# Reshaping a nanobody against SKIP4

Picture a phenylalanine on a loop, its flat, oily ring available to a partner. It belongs to our target, the Arabidopsis thaliana F-box/kelch-repeat protein SKIP4.

Here is the target: MACIVEDPQRAGQSNETQIALISGVPDDISKSCLARVPREYHMAMKCVSRRWRDFVCSDEMCDYRNEFNLAESWIYALCRDISGGVFLHMLNPFSSRRSWKRINDYPYIPMREGMGFAVLGKRLFVLGGCGWLEDATDEIYCYDAAMNTWFDVVPPLSTKRCYFACETLDGKIIAIGGLGLNPNAKRTWDIYDPLTRTCKSCSDVNIVPEMEDSFVMDGRIYIRGGVGGSSTAVYSASSGIWERMDDDMASGWRGPAVVVAGDLYVLDQTFGAKLTMWCKDTRMWIHIGKLSQLVMKQPCRLVSIGNSIFVIGKDCSTVVIDVENVRKNKMNGVMVCSSIPKTWDDDIDVISCKSVAI

And our starting nanobody: QVQLQESGGGLVQPGGSLRLSCAASGFTFSNHEMSWVRQAPGEGREWVSAISGSGGSTYYADSVKGRFTIARDNVKNTLYLLMDSLKSDDTAVYYCARSTKKMNFMYMFDIWGQGTQVTVSS

This is the structural model for those sequences.
């Protein structure tokens, strides 16, 4: 009855002496060398040997790259096509040819609305949602960005949810509020850890039943819900307590948001797609600049890498904004922008975007 | 060439028992962790049980622990699932699968059988 669950990699090692990663080089040295190779070459490294593939895909390599500040962030966009199919696009922002590449759709993600999208380590999670004329689901799909493949089985959420806030904080995915058949579940949140399948379900009257947008800043999850973002709330991870959002901060949150080096930026869509920044010291929103209408088809999503904000719209048409000067010089309305062409696929809506550092 | 073929499914009353078998071919069976995965109508895949290549370790989902027993015969290249005290909730298609990667409760499988139907109804 009792048997050990063996990783196929461990089973192979238990029956033979390991072949060196690099002939004549101690494995510790070889691992140090391989871990320093830029991410764009990792796919080719997987083709060298089984041991190279196993190391490139390993947590050990990711941990090394993070420890030595070698990790490289690539952008992943959760997309929907005209037929309702859901899939991922990927962008290497450091490539000389910056173009979006479609990720293979195996296994097929069901056609759903209101899904959560979150990153934990080298893995992307697509959570919950609801189908046509169907109630919310608790299903989760997980893509491993180092292995470039999907997990076949992933533990579900404890609560079926759609149109909910979904963020990663302190190594866990937090799914907050949303819609479902159980009215009381709308004022709940789950703290999900796929590695331990720890699912702590809590409730609070301050949770907005219908979530519109969220972001993470300074160990807190900020949530906007209700029609037109009329309700806001803040979850503090350190205390586990819900707090009231600053009214002046809330009043300027009228579009997609992103945090760059601890500073909140919002693309205010009410007056022609203006980028604004929240200044904590003065409790005021600062106008940064307007974006070109040529690439600004809504809905837009924001993701940051370093001091760059990626504004990703329909068909993955992308504008890249460098905000380094704003942070150093405060303002003068001048934005440095570049663009990345849309995908070859027509009529692609971008549901959510995240970055994965490997 | 590489194949997994399940058998032993059927209709059974609540409280009954079944034994599922999975014949493996085309690879060195004893070198690989094997799993049973099930899928009920309209639901996602659920991992049920796993067994190490040697057979020395077994693992079970909480929903089946104490009722199901996984076993393997590395001479016959066959994987088994002995199911006792069956409930209506156990109704599903059961798949035999070969693991390539495990991260606690998240699994990647490179080879799947065609599945065998288990129906528990009065």
């Amino acid at each position: 009855m009792a048997c050990i669950v063996e990783d196929p990699q461990r089973a192979g090692q238990s029956n033979e002496t390991q072949i060196a990663l690099i002939s004549g080089v101690p494995d510790d040295i070889s691992k140090s060398c391989l871990a320093r190779v830029p991410r764009e070459y990792h796919m080719a490294m997987k083709c060298v040997s089984r041991r190279w593939r196993d190391f490139v895909c390993s947590d050990e390599m990711c941990d090394y790259r993070n420890e030595f500040n070698l990790a490289e962030s690539w952008i992943y966009a959760l997309c929907r096509d005209i037929s309702g199919g859901v899939f991922l696009h990927m962008l290497n922002p450091f490539s000389s040819r910056r173009s979006w590449k479609r990720i293979n759709d195996y296994p097929y993600i069901p056609m759903r609305e209101g899904m959560g999208f979150a990153v934990l380590g080298k893995r992307l999670f697509v959570l919950g949602g609801c189908g046509w004329l169907e109630d919310a689901t608790d299903e989760i799909y997980c893509y491993d960005a180092a292995m470039n493949t999907w997990f076949d089985v992933v533990p579900p959420l404890s609560t079926k949810r759609c149109y909910f806030a979904c963020e990663t904080l302190d190594g866990k995915i937090i799914a907050i509020g949303g819609l479902g058949l159980n009215p009381n579940a709308k004022r709940t949140w789950d703290i999900y850890d796929p590695l331990t399948r720890t699912c702590k379900s809590c409730s609070d009257v301050n949770i907005v039943p219908e979530m519109e947008d969220s972001f993470v800043m300074d160990g807190r999850i900020y949530i906007r819900g209700g029609v037109g973002g009329s309700s806001t709330a803040v979850y503090s991870a350190s205390s586990g307590i819900w707090e009231r959002m600053d009214d002046d901060m809330a009043s300027g949150w009228r579009g997609p948001a992103v945090v760059v080096a601890g500073d909140l930026y919002v693309l205010d869509q009410t007056f022609g797609a203006k980028l604004t920044m929240w200044c904590k010291d003065t409790r005021m929103w600062i106008h940064i600049g307007k974006l070109s209408q040529l690439v600004m088809k809504q809905p837009c999503r924001l993701v940051s890498i370093g001091n760059s904000i990626f504004v990703i719209g329909k068909d993955c048409s992308t504008v890249v904004i460098d905000v380094e000067n704003v942070r150093k010089n405060k303002m003068n309305g001048v934005m440095v922008c570049s663009s990345i062409p849309k995908t070859w696929d027509d009529d692609i809506d971008v549901i959510s975007c995240k970055s994965v550092a490997i | 060439q590489v194949q997994l073929q399940e058998s032993g499914g059927g209709l059974v009353q609540p409280g009954g028992s079944l034994r599922l078998s999975c014949a493996a071919s085309g690879f060195t069976f004893s070198n690989h962790e094997m799993s049973w995965v099930r899928q009920a109508p309209g639901e996602g895949r659920e991992w049920v049980s796993a067994i190490s290549g040697s057979g020395g370790s077994t693992y079970y989902a909480d929903s089946v622990k104490g009722r199901f027993t996984i076993a393997r015969d590395n001479v016959k290249n066959t994987l088994y699932l002995l199911m006792d005290s069956l409930k209506s909730d156990d109704t599903a298609v059961y798949y035999c699968a070969r693991s390539t990667k495990k991260m606690n409760f998240m699994y990647m499988f490179d080879i799947w059988g065609q599945g065998t139907q288990v129906t528990v109804s009065s």

Every structure and outcome here is a computer prediction, with nothing measured at the bench. Numbering runs sequentially along each chain, without an antibody scheme. We compare each design with the best so far, the baseline.

## Design 1: Y59V and T100I

We begin with Y59V in the binder's CDR2 loop and T100I in CDR3. The starting nanobody has no reliable placement on SKIP4, so we cannot say what either old residue touches. Together, the mutations are expected to hurt. The placement stays uncertain, leaving no contacts to explain why.

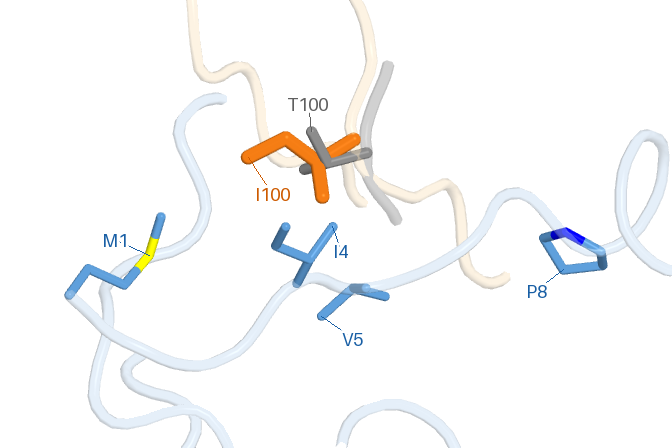
T100I, with the old side chain gray, the new one orange, and target Met1, Ile4, Val5 and Pro8 blue. Dashes in these pictures mark polar contacts in a single prediction; the text follows the consensus of the predictions, so the two can differ.

## Design 2: G55F

Back at the start, G55F puts a ring on CDR2's Gly55, whose partners are likewise unknown. This is expected to hurt as well. Perhaps the loop needs glycine's flexibility, but without a trustworthy complex that is a guess.

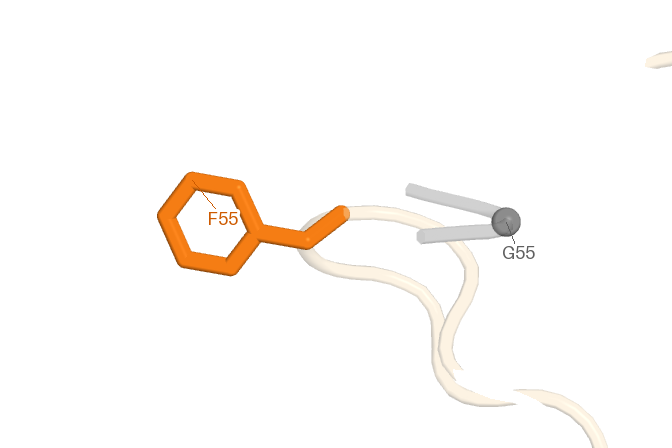
G55F, with the old binder laid onto the new pose and no target residue close enough to draw.

## Design 3: M103W and F105Y

Now we pair M103W with F105Y in CDR3, again with no dependable contacts beforehand. The pair is expected to help, and becomes our baseline.

A defined interface appears. Binder Trp103 hydrogen-bonds to target Asp59 and rests against Arg123, Phe151, Pro194 and Leu195, while binder Tyr105 meets target Thr196 and Arg197. The larger aromatics plausibly anchor the loop, though we cannot divide the credit.

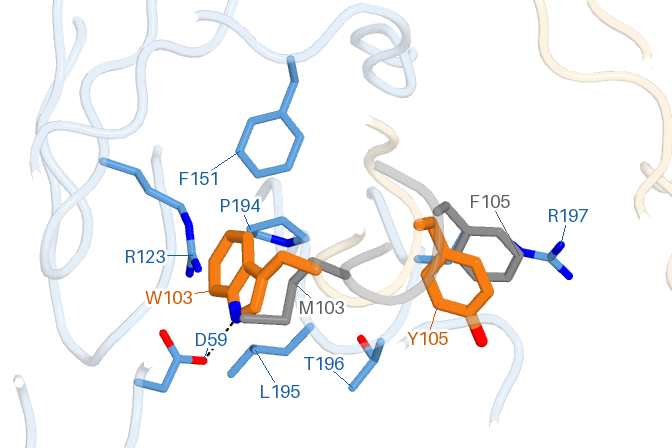
M103W and F105Y among target residues including Asp59, Arg123, Phe151 and Arg197.

## Design 4: F109S

Binder Phe109 leans on target Asp152 and hydrogen-bonds to it through its own backbone. What about F109S? It is expected to hurt badly, and the binder loses its clear placement. Serine has the same backbone, so the missing hydrophobic bulk is the likely cause.

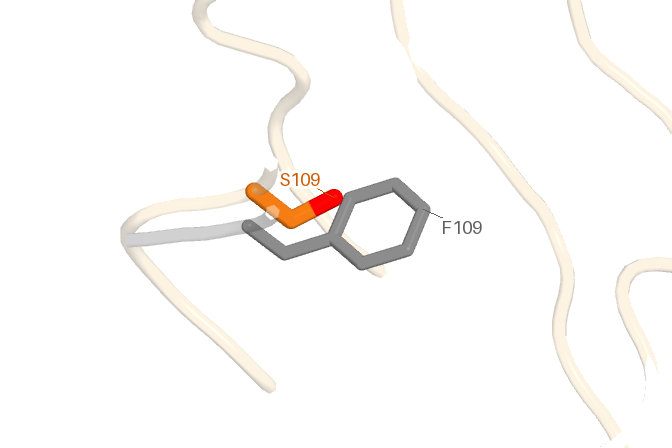
F109S, with the old binder overlaid on the new pose and no target residue within drawing range.

## Design 5: Y105F and M106I

Y105F removes the hydroxyl from the ring beside target Thr196 and Arg197. M106I alters a methionine nestled among target Phe125, Cys142, Phe151 and Val154. We expect this combination to hurt greatly. No reliable complex remains. Branched isoleucine may fit poorly where methionine bends, or the hydroxyl may matter; this design cannot separate the two.

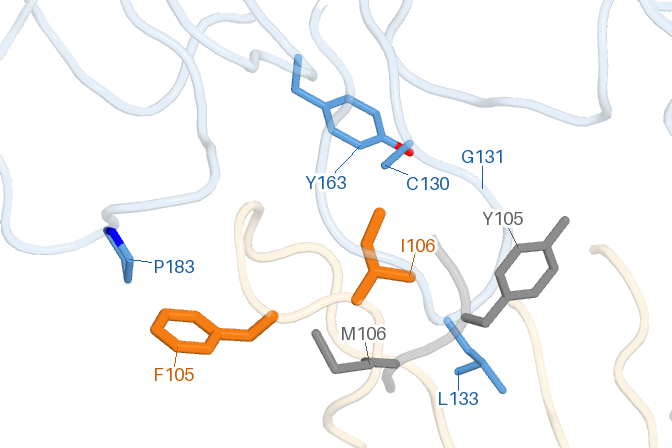
Y105F and M106I, with the old binder overlaid on the new pose, near target Cys130, Leu133, Tyr163 and Pro183.

## Design 6: K101Y

Binder Lys101 forms a salt bridge with target Asp54 and touches Met147. K101Y trades its charge for a ring. The trade is expected to help a great deal, and we carry it forward.

The binder shifts, and its Tyr101 lies against target Ala2, Cys3, Ile4, Met147 and Phe151 while hydrogen-bonding to Arg123. Covering nonpolar surface while offering a polar tip apparently outweighs losing both the salt bridge and binder Trp103's bond to target Asp59.

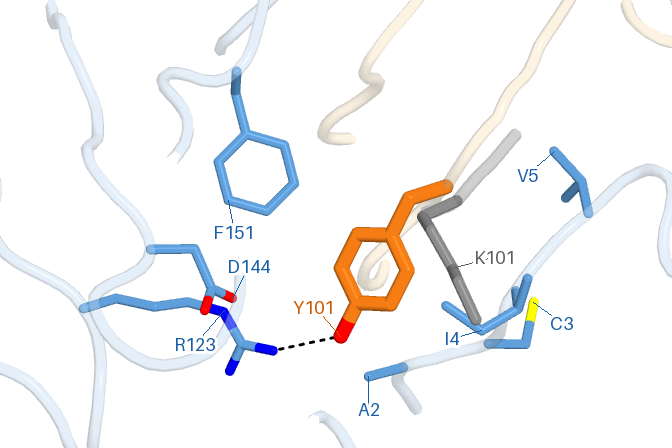
K101Y with target residues including Ala2, Ile4, Arg123 and Phe151.

## Design 7: Y107L

Next comes Y107L, where the binder's tyrosine makes backbone-to-backbone hydrogen bonds with target Asp152 and Val153. Leucine is expected to hurt severely. Yet those bonds survive, and leucine adds contact with Val153. Contacts rearrange along the target's N-terminus, but nothing clearly explains so large a penalty.

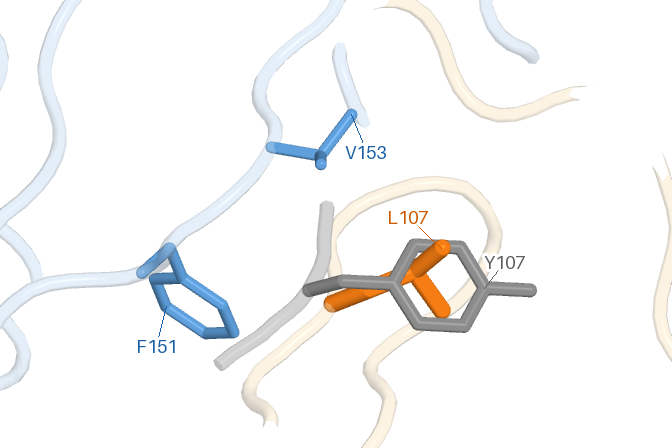
Y107L beside target Phe151 and Val153.

## Design 8: Y107D

We return to Tyr107, with its backbone bonds to target Asp152 and Val153, and try Y107D. This, too, is expected to hurt badly, and now the placement becomes uncertain. Repulsion from Asp152 could contribute, but leucine's result suggests that the tyrosine itself matters, perhaps by shaping the loop.

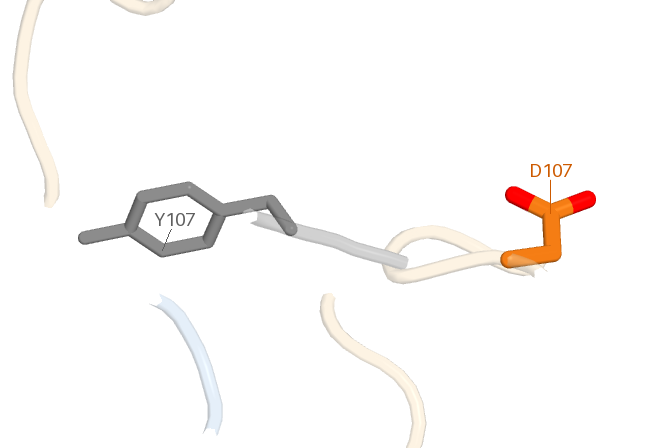
Y107D, with the old binder superposed on the new pose and no target residue near enough to show.

## Design 9: Y101M

Y101M replaces the ring that touches the target's N-terminus, Met147 and Phe151 and hydrogen-bonds to Arg123. The mutation is expected to hurt a great deal. Methionine reaches much the same surface but makes no bond to Arg123. Greasiness alone seems insufficient, since tyrosine, with its rigid ring and hydroxyl, beats both methionine and lysine.

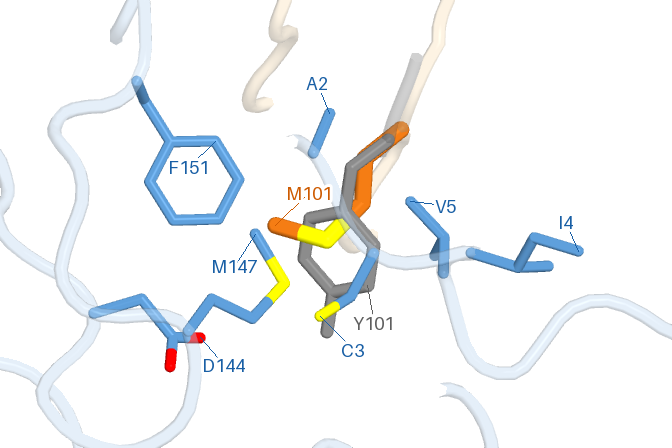
Y101M with target residues including Cys3, Ile4, Met147 and Phe151.

## Design 10: W103E

In the baseline, binder Trp103 touches target Ala2, Arg123, Phe151 and Pro194. Suppose we make it acidic, with W103E. Little change is expected, and tryptophan stays.

The binder repositions, and its Glu103 forms a salt bridge with target Arg123, although it also approaches negatively charged Asp59. Charge pairing may compensate for the lost packing.

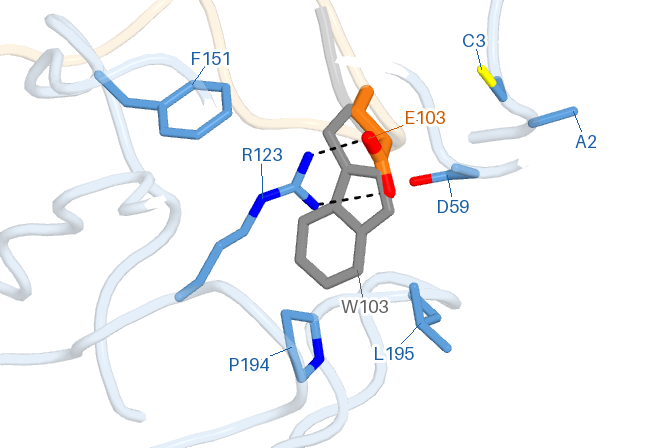
W103E with target residues including Asp59, Arg123, Phe151 and Pro194.

## Design 11: N104G

Binder Asn104 sits against target Pro194 and Leu195, hydrogen-bonding to the proline's backbone. N104G removes its side chain. That is expected to help slightly, giving a new baseline.

Glycine only grazes those residues, but its neighbors engage: binder Tyr105 gains a backbone-to-backbone bond with target Pro194, and both it and Trp103 reach Leu195. Some contacts with the target's N-terminus disappear. Glycine probably lets the binder's loop settle closer.

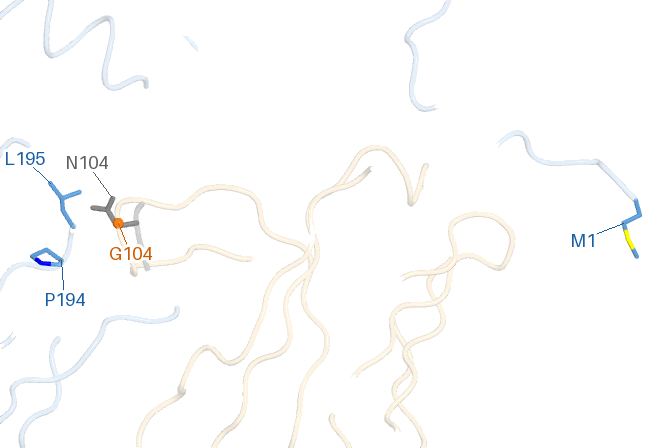
N104G beside target Met1, Pro194 and Leu195.

## Design 12: G104F

G104F puts a large ring where glycine just brushes target Pro194 and Leu195. We expect it to hurt. Phenylalanine reaches target Met1, Ala2 and Leu195, but binder Tyr105 loses its backbone bond to Pro194. That bond is also absent with asparagine, suggesting that bulk here obstructs a close approach.

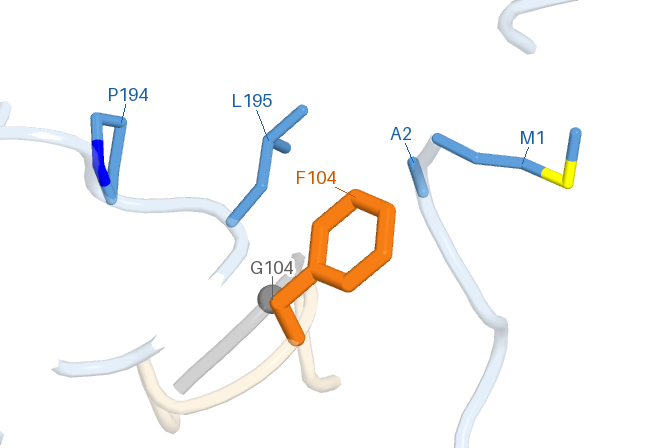
G104F with target Met1, Ala2, Pro194 and Leu195.

## Design 13: M106F

Binder Met106 now lies among target Phe125, Cys142, Phe151, Val154 and Pro194. Making it aromatic, with M106F, is expected to neither help nor hurt, so we keep methionine. The ring retains those partners and adds target Pro155 and Tyr192, while binder Tyr105 loses its backbone bond and some packing. The gains and losses may cancel.

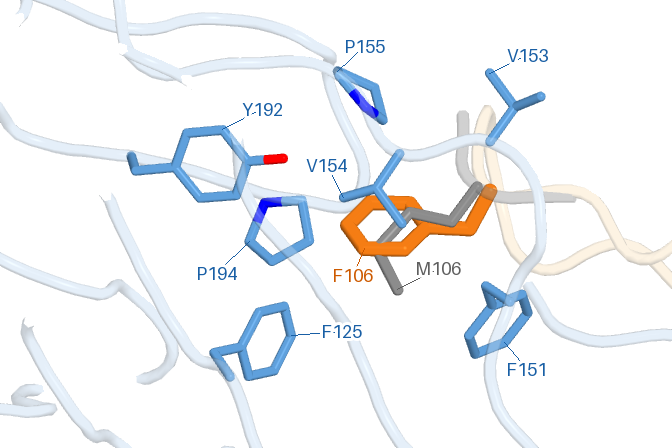
M106F among target residues including Phe125, Phe151, Pro155 and Tyr192.

## Design 14: F109I

F109I revisits the phenylalanine that touches target Asp152 and bonds to it through the binder's backbone. The expected effect is negligible, and the baseline stands. Isoleucine preserves both interactions. Set beside serine's result, this suggests that hydrophobic bulk suffices without a ring.

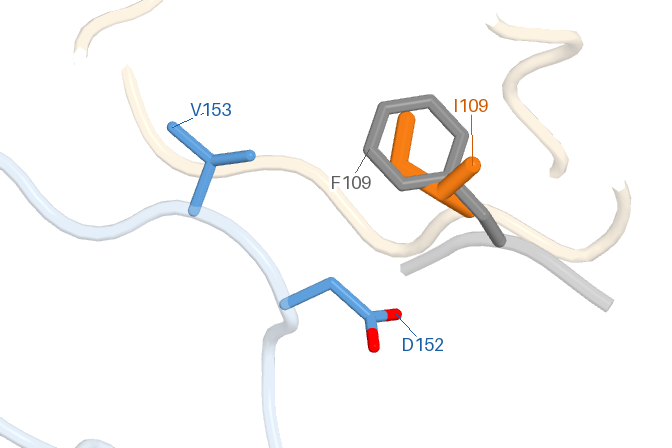
F109I beside target Asp152 and Val153.

## K101Y, M103W, N104G and F105Y together

Our best is design 11, whose four mutations are together expected to help greatly over the start, with a confidently predicted interface.

Its sequence is: QVQLQESGGGLVQPGGSLRLSCAASGFTFSNHEMSWVRQAPGEGREWVSAISGSGGSTYYADSVKGRFTIARDNVKNTLYLLMDSLKSDDTAVYYCARSTYKWGYMYMFDIWGQGTQVTVSS

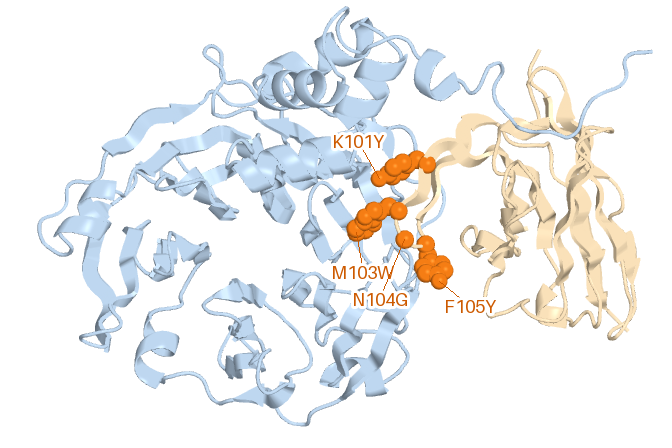
The final complex, with SKIP4 pale blue, the binder pale orange, and side chains that differ from the start as orange spheres.

So what does SKIP4 want? The predictions favor a hydrophobic CDR3 gathered around our opening phenylalanine, target Phe151, which binder Tyr101, Trp103, Met106 and Met108 all touch. The framework adds salt bridges, from binder Arg45 to target Asp152 and from binder Asp62 to target Arg197.

Along the binder, they favor tyrosine at 101 for packing and hydrogen bonding, tyrosine at 107 where the backbones pair, and, modestly, glycine at 104. Tyr105 lines the interface, though it is never tested alone. There is latitude for tryptophan or glutamate at 103, methionine or phenylalanine at 106, and phenylalanine or isoleucine at 109.

They disfavor lysine or methionine at 101, phenylalanine at 104, leucine or aspartate at 107, serine at 109, and Y105F combined with M106I. Above all, they favor preserving the loop's fit and hydrogen bonds over simply adding contacts.